Q: The target is a YlbF family regulator from a Verrucomicrobiota bacterium.

Target sequence: MQSSIEESAIQKKTLELCESIVSHPDFQKLRGHVESFLQNSEARDQYNALVEQSQMLEHRQQTGGIITQEEVKSFEAQRESVLKDPAVSSFLTAQQEIQTIQQFIGSYVTKTFELGRTPSEDDFSGGSCGSGCGCH

Starting minibinder: NIIAFFLIIDNIYQLIRFYRRLRRRRRRNGGPRGLLRRLGQEIIRLFRRAYRALDELDPEDREIGQRYFDEAEDFFFQ

Computed backbone of the complex, before any changes:
Amino acid sequence: MQSSIEESAIQKKTLELCESIVSHPDFQKLRGHVESFLQNSEARDQYNALVEQSQMLEHRQQTGGIITQEEVKSFEAQRESVLKDPAVSSFLTAQQEIQTIQQFIGSYVTKTFELGRTPSEDDFSGGSCGSGCGCH
Amino acid sequence: NIIAFFLIIDNIYQLIRFYRRLRRRRRRNGGPRGLLRRLGQEIIRLFRRAYRALDELDPEDREIGQRYFDEAEDFFFQ
């Protein structure tokens, strides 16, 4: 009985937060950049190829293989070319902005449980380790 | 390794672009200082991580990485 009433209030406020996120003009613009990138096969293929190459090179290095100077320079050139593509750049920026907003919201929730009270901005001016990361 | 360094640098550039857009919007219309402050702190944290990765590179890779690190730093602090 008690948890049902409290869960309803928390659920309602959570949905109100979600509605605020969706209705914010910046969020719709960011979603538009993501959707445009997903429909752009040339940009998608270029970015996916870069990601696949980086994963292959990292794996080779982690398993004791050698990455030649020529391979480093080739990766560097490919990276610069792909990241200059406006569709790729807009997508990566939008993806990062969305993630940062999610982390911002989540940090308030996490801090609430840690403190047992509503946080203020001053509660977030800590050092390199926040109370949620496990560093002490 | 130089590949990991490039991934960190790319992340820094993406966050700097976001930070600059928020800063411009805040100057025009006002806006939440909390998000801008935390984004700046995250960028600085990533610069520290990139510096550590750079310091661990072989000399020839470090020369390449140092150029990109300095460029990103100049971009952020302008």

A: Every structure and outcome here is a prediction, and none rests on a binding measurement.

Q: What does Q14F/F18K, in the binder's first helix, do?

A: The modelled interface deteriorates, so the starting design remains the parent sequence. The mutant gains an aromatic ring at position 14 and trades one for a positive charge at 18. Neither design docks reliably, so contacts cannot explain the difference.

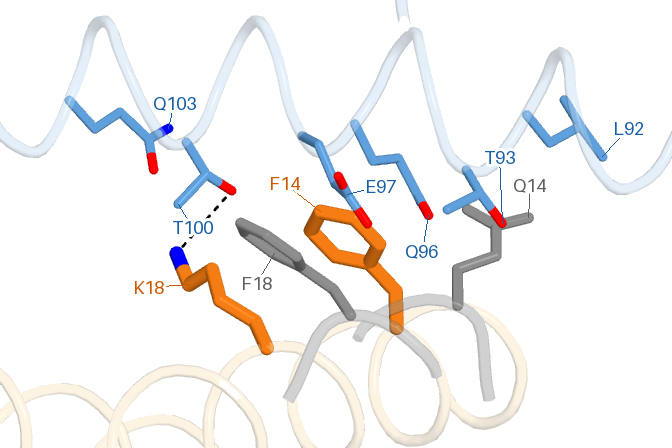
Q14F/F18K is shown with old side chains in gray, new ones in orange and target residues, including Leu92, Gln96 and Thr100, in blue. Throughout, dashed lines are the polar contacts of just the one model drawn; the description keeps to bonds found in a majority of the models.

Q: How about R21Q/R37D?

A: This pair also makes the modelled interface deteriorate, and it is dropped. The binder loses two positive charges and gains a negative one, but without a dependable pose neither replacement can be tied to a target partner.

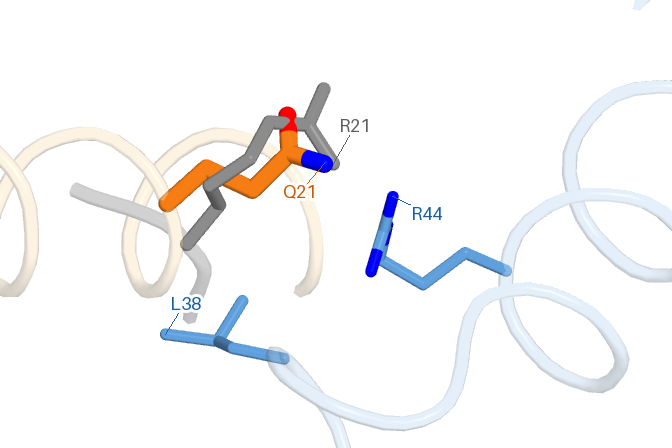
R21Q appears with target Leu38 and Arg44, the old binder laid onto the new pose.

Q: F6Y adds just a hydroxyl to a ring in the first helix. Does it matter?

A: The modelled interface is essentially unchanged. The binder's placement stays uncertain, and the parent sequence keeps Phe6.

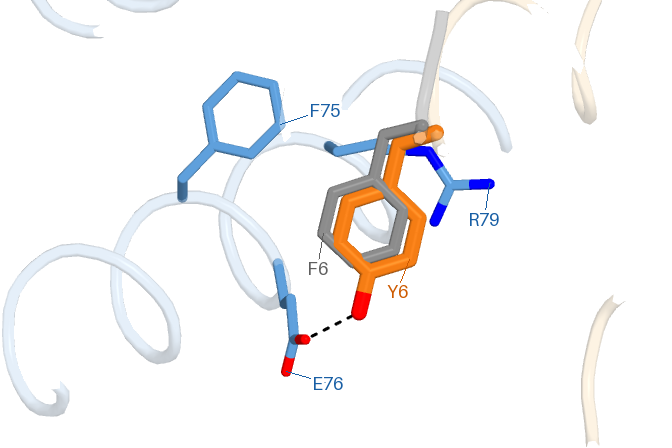
F6Y is drawn with target Phe75, Glu76 and Arg79.

Q: And D10N, one turn along?

A: With this replacement the modelled interface deteriorates, so the binder retains Asp10. Asparagine has a similar shape without the charge, which hints that the charge is useful, though no trustworthy contacts support that reading.

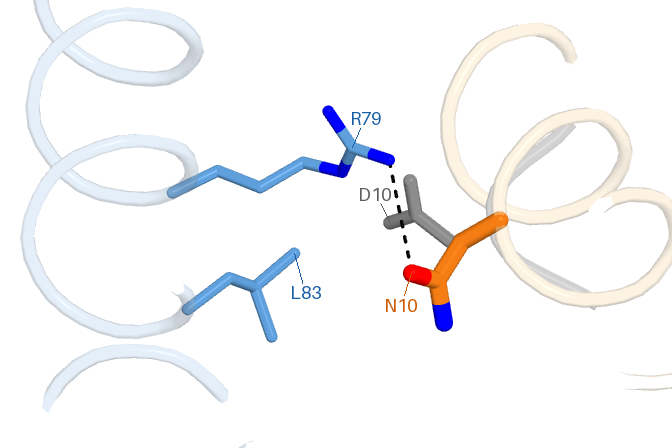
D10N is shown with target Arg79 and Leu83.

Q: What happens with I64P, in the third helix?

A: The modelled interface deteriorates, and the binder keeps Ile64. Proline lacks the backbone hydrogen bond donor a helix uses, so distortion is plausible, but neither pose is reliable enough to tell.

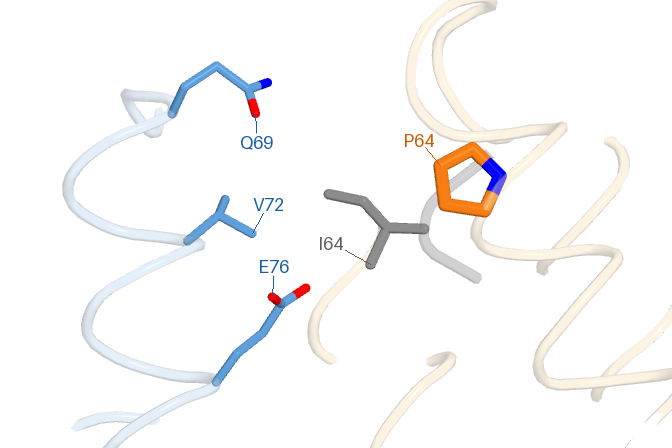
I64P appears with target Gln69, Val72 and Glu76.

Q: What about R38A, in the second helix?

A: Trimming the arginine to a methyl group makes the modelled interface deteriorate. There is no settled pose to explain why, and the parent sequence stands.

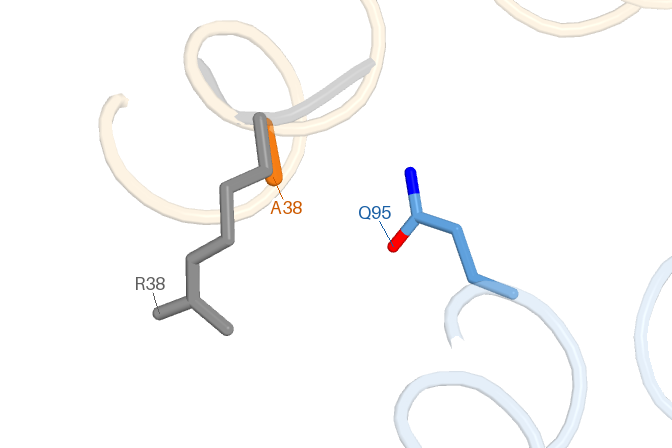
R38A is drawn with target Gln95, the old binder superimposed on the new pose.

Q: How does D10L/Q14D fare?

A: The modelled interface deteriorates here too, and both replacements are discarded. They move a negative charge one helical turn and leave a hydrophobic side chain in its place. With docking uncertain, the cause is unresolved.

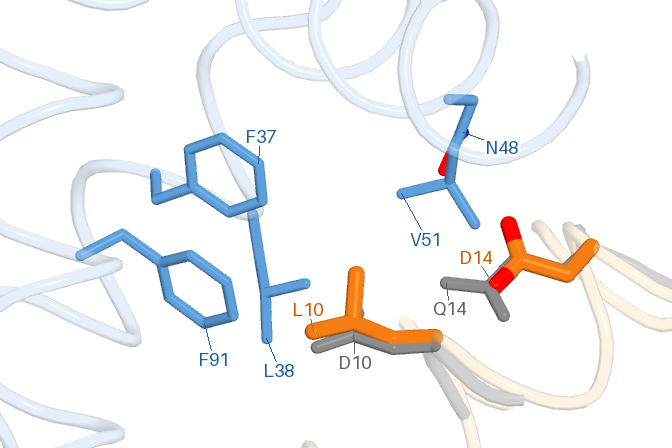
D10L/Q14D appears with target Phe37, Leu38, Asn48, Val51 and Phe91, the old binder laid onto the new pose.

Q: What does R38N give?

A: It gives a mutant whose modelled interface deteriorates, so it is set aside. A short, neutral, polar side chain leaves the binder without a clear position on the target, as arginine does.

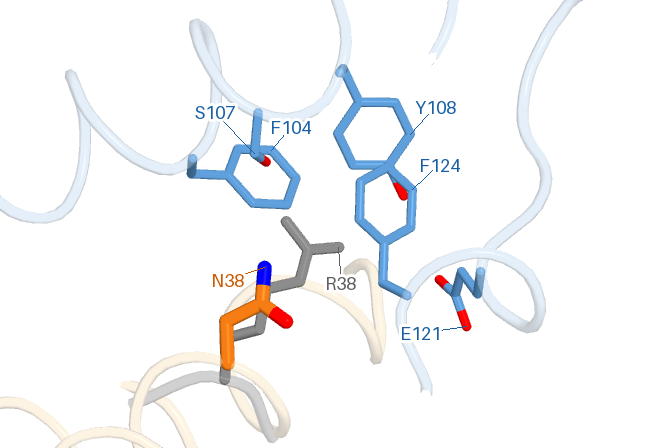
R38N is shown with target Phe104, Ser107, Tyr108, Glu121 and Phe124.

Q: And R38F?

A: The modelled interface improves greatly, and this mutant becomes the parent sequence. The binder now has a well-defined pose, with its Phe38 resting against target Thr100, Gln103 and Phe104. Alanine and asparagine also remove the charge and do worse than arginine, so the likely benefit is a large hydrophobic ring covering this face of the target helix.

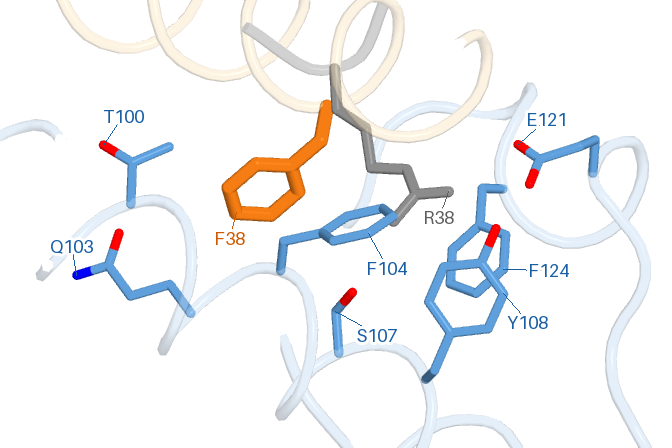
R38F is drawn with target residues including Thr100, Gln103 and Phe104.

Q: What comes of L7K, in the first helix?

A: The modelled interface improves, and L7K is carried forward. Binder Leu7 only grazes target Glu58, whereas Lys7 forms a salt bridge with it, so a positive charge appears to suit this acidic spot. Elsewhere, binder Glu60 gains a hydrogen bond to target Gln69.

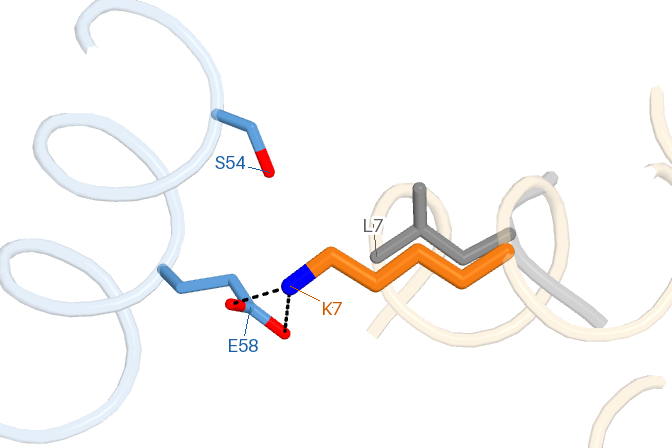
L7K appears with target Ser54 and Glu58.

Q: How does R37A/I64W compare with that parent sequence?

A: The modelled interface deteriorates sharply, and the pair is rejected. Binder Arg37 makes a salt bridge with target Glu121 and lies against target Phe124, while Ala37 holds no lasting contact. Binder Ile64 skims target Gln69, Val72 and Glu76, and Trp64 leans on target Lys73 instead. The salt bridge from binder Arg21 to target Asp26 also disappears. Losing the Arg37 contacts is a plausible cause, but the bulky tryptophan may contribute.

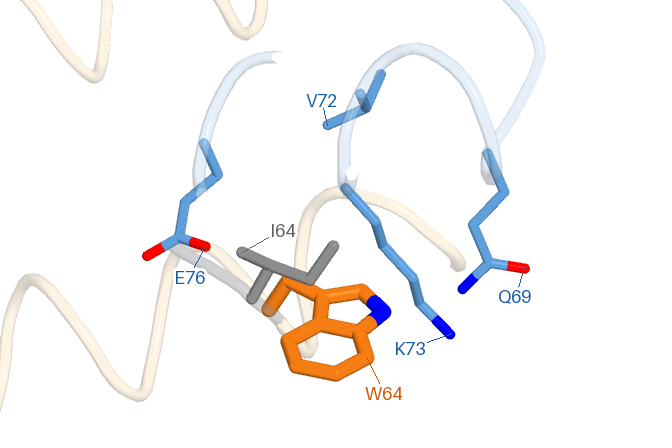
I64W is shown with target Gln69, Val72, Lys73 and Glu76.

Q: What is the effect of F38G?

A: The modelled interface deteriorates severely, so the binder keeps Phe38. Without the ring against target Thr100, Gln103 and Phe104, the pose becomes uncertain again. Glycine may also loosen the helix, but all the variants at this position fit a need for hydrophobic bulk.

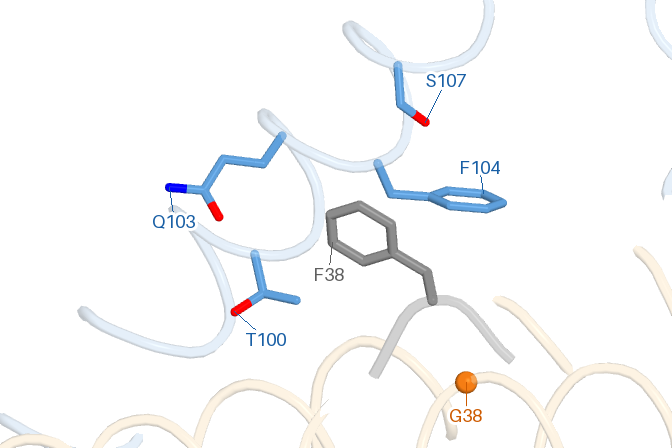
F38G is laid onto the earlier design's pose, with target Thr100, Gln103, Phe104 and Ser107.

Q: R21P puts a proline in the first helix. What follows?

A: The modelled interface holds about level, and the parent sequence stays as it is. Binder Arg21 forms salt bridges with target Asp26 and Glu97, whereas Pro21 has no stable partner. Binder Asn1 gains a hydrogen bond to target Gln61. The bridges seem dispensable, though the contacts do not explain why proline is tolerated.

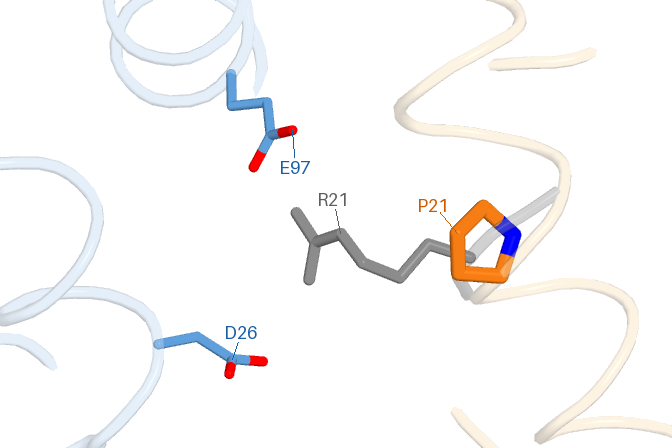
R21P appears with target Asp26 and Glu97.

Q: What about L15I/L35E?

A: A large deterioration of the modelled interface follows, and neither replacement is kept. In the parent sequence, Leu15 meets target Gln96 and Leu35 meets target Phe104, but the mutant has no reliable pose. A charged glutamate probably suits that aromatic patch poorly, although the branching of isoleucine could also disturb packing.

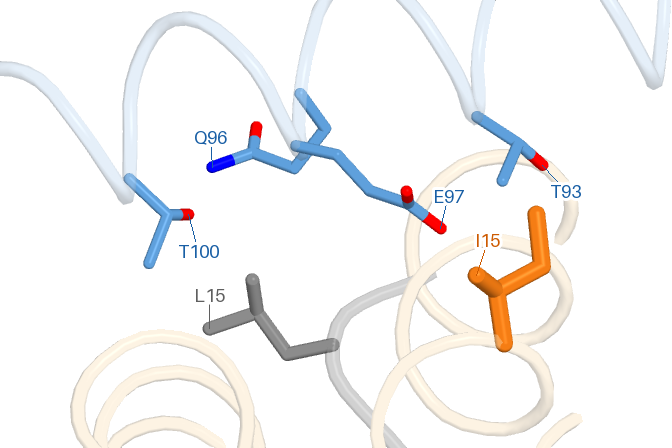
L15I is overlaid on the earlier design's pose, with target Thr93, Gln96, Glu97 and Thr100.

Q: How does I3W/Q41L turn out?

A: The modelled interface deteriorates markedly, so this mutant is dropped. Binder Ile3 nestles among target Ser54, Leu57, Glu58 and Phe75, while Trp3 leaves Ser54 and also reaches target Ile67 and Val72. Binder Gln41 hydrogen bonds to the backbone of target Phe124, which Leu41 merely brushes, having no polar group on its side chain.

Binder Arg37 gains packing against target Glu121, but binder Phe6 loses its packing against target Glu76, and binder Glu60 its hydrogen bond to target Gln69. An oversized ring, the missing backbone bond or both could be responsible.

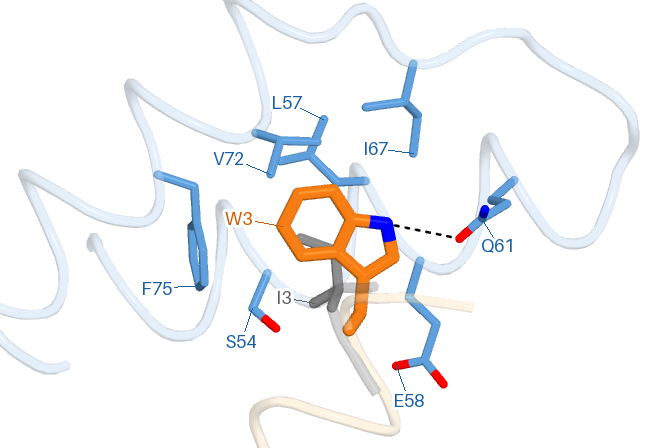
I3W is drawn with target residues including Ser54, Leu57, Ile67, Val72 and Phe75.

Q: What does Q14L/D61N do?

A: The modelled interface improves, and both replacements enter the parent sequence. Binder Leu14 keeps glutamine's contacts with target Leu92 and Gln96 and adds target Thr93. Binder Asp61 hardly reaches target Gln69 and Val72, whereas Asn61 hydrogen bonds to Gln69.

Binder Arg37 also gains a hydrogen bond to target Tyr108, while binder Arg21 loses its bridge to target Asp26, and binder Glu60 its hydrogen bond to Gln69. Better nonpolar packing and the new amide pairing may each help, but neither is tested alone.

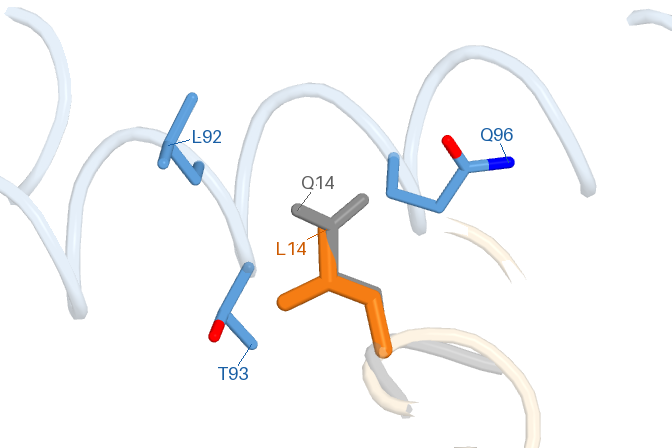
Q14L is shown with target Leu92, Thr93 and Gln96.

Q: And G34P, in the second helix?

A: The modelled interface stays much the same, and the binder retains Gly34. Proline fits more closely against target Phe104, Tyr108 and Glu121, which glycine scarcely meets. However, binder Arg37 loses its hydrogen bond to Tyr108, and binder Leu39 its contact with target Thr100, so gains and losses may cancel.

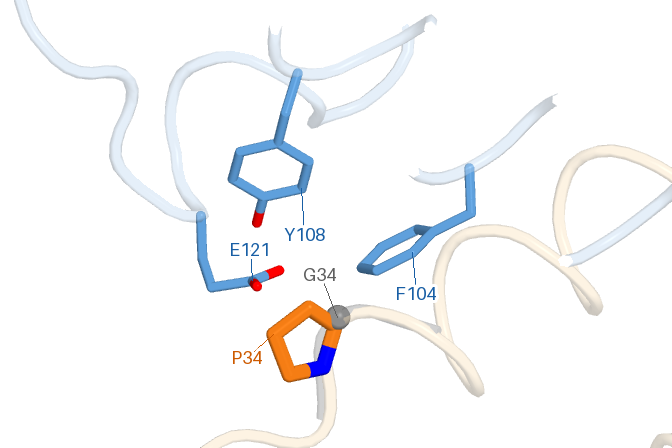
G34P appears with target Phe104, Tyr108 and Glu121.

Q: Which design is best overall?

A: It is the one carrying L7K/Q14L/R38F/D61N, whose modelled interface is far better than the starting design's and is predicted with confidence.

Final sequence: NIIAFFKIIDNIYLLIRFYRRLRRRRRRNGGPRGLLRFLGQEIIRLFRRAYRALDELDPENREIGQRYFDEAEDFFFQ

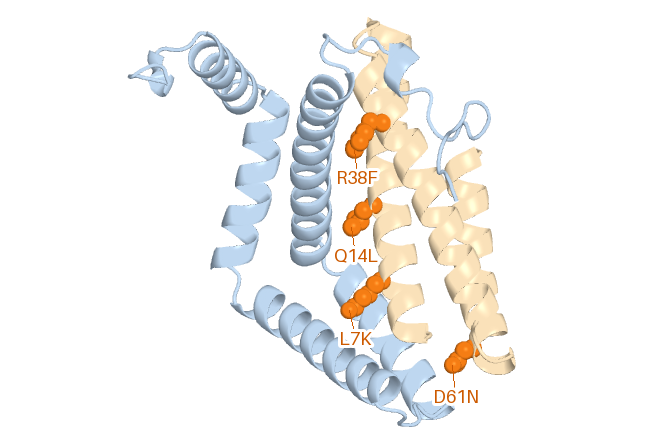
The final complex shows the target in pale blue and the binder in pale orange, with the side chains changed by L7K/Q14L/R38F/D61N as orange spheres.

Q: What does this target want from a binder?

A: Above all, the predictions favor a large hydrophobic side chain at binder position 38, where phenylalanine covers target Thr100, Gln103, Phe104 and Ser107, flanked by binder Leu35 and Leu39. They also favor a positive charge at binder position 7, facing target Glu58.

Support for other binder positions comes from paired replacements and is less certain. It points to Ile3 against target Leu57 and Phe75, Leu14 against target Leu92 and Thr93, and Leu15 against target Gln96. Among polar side chains, it points to Arg37 for target Glu121 and Tyr108, Gln41 for the backbone of target Phe124, and Asn61 for target Gln69. The final model also has salt bridges from binder Asp10, Arg21, Arg25 and Arg67 to target Arg79, Glu97, Asp26 and Glu76, respectively.

The predictions disfavor arginine, asparagine, alanine and glycine at binder position 38. More tentatively, they argue against an acid at 35, extra bulk at 3, and removing the polar groups at 37 and 41.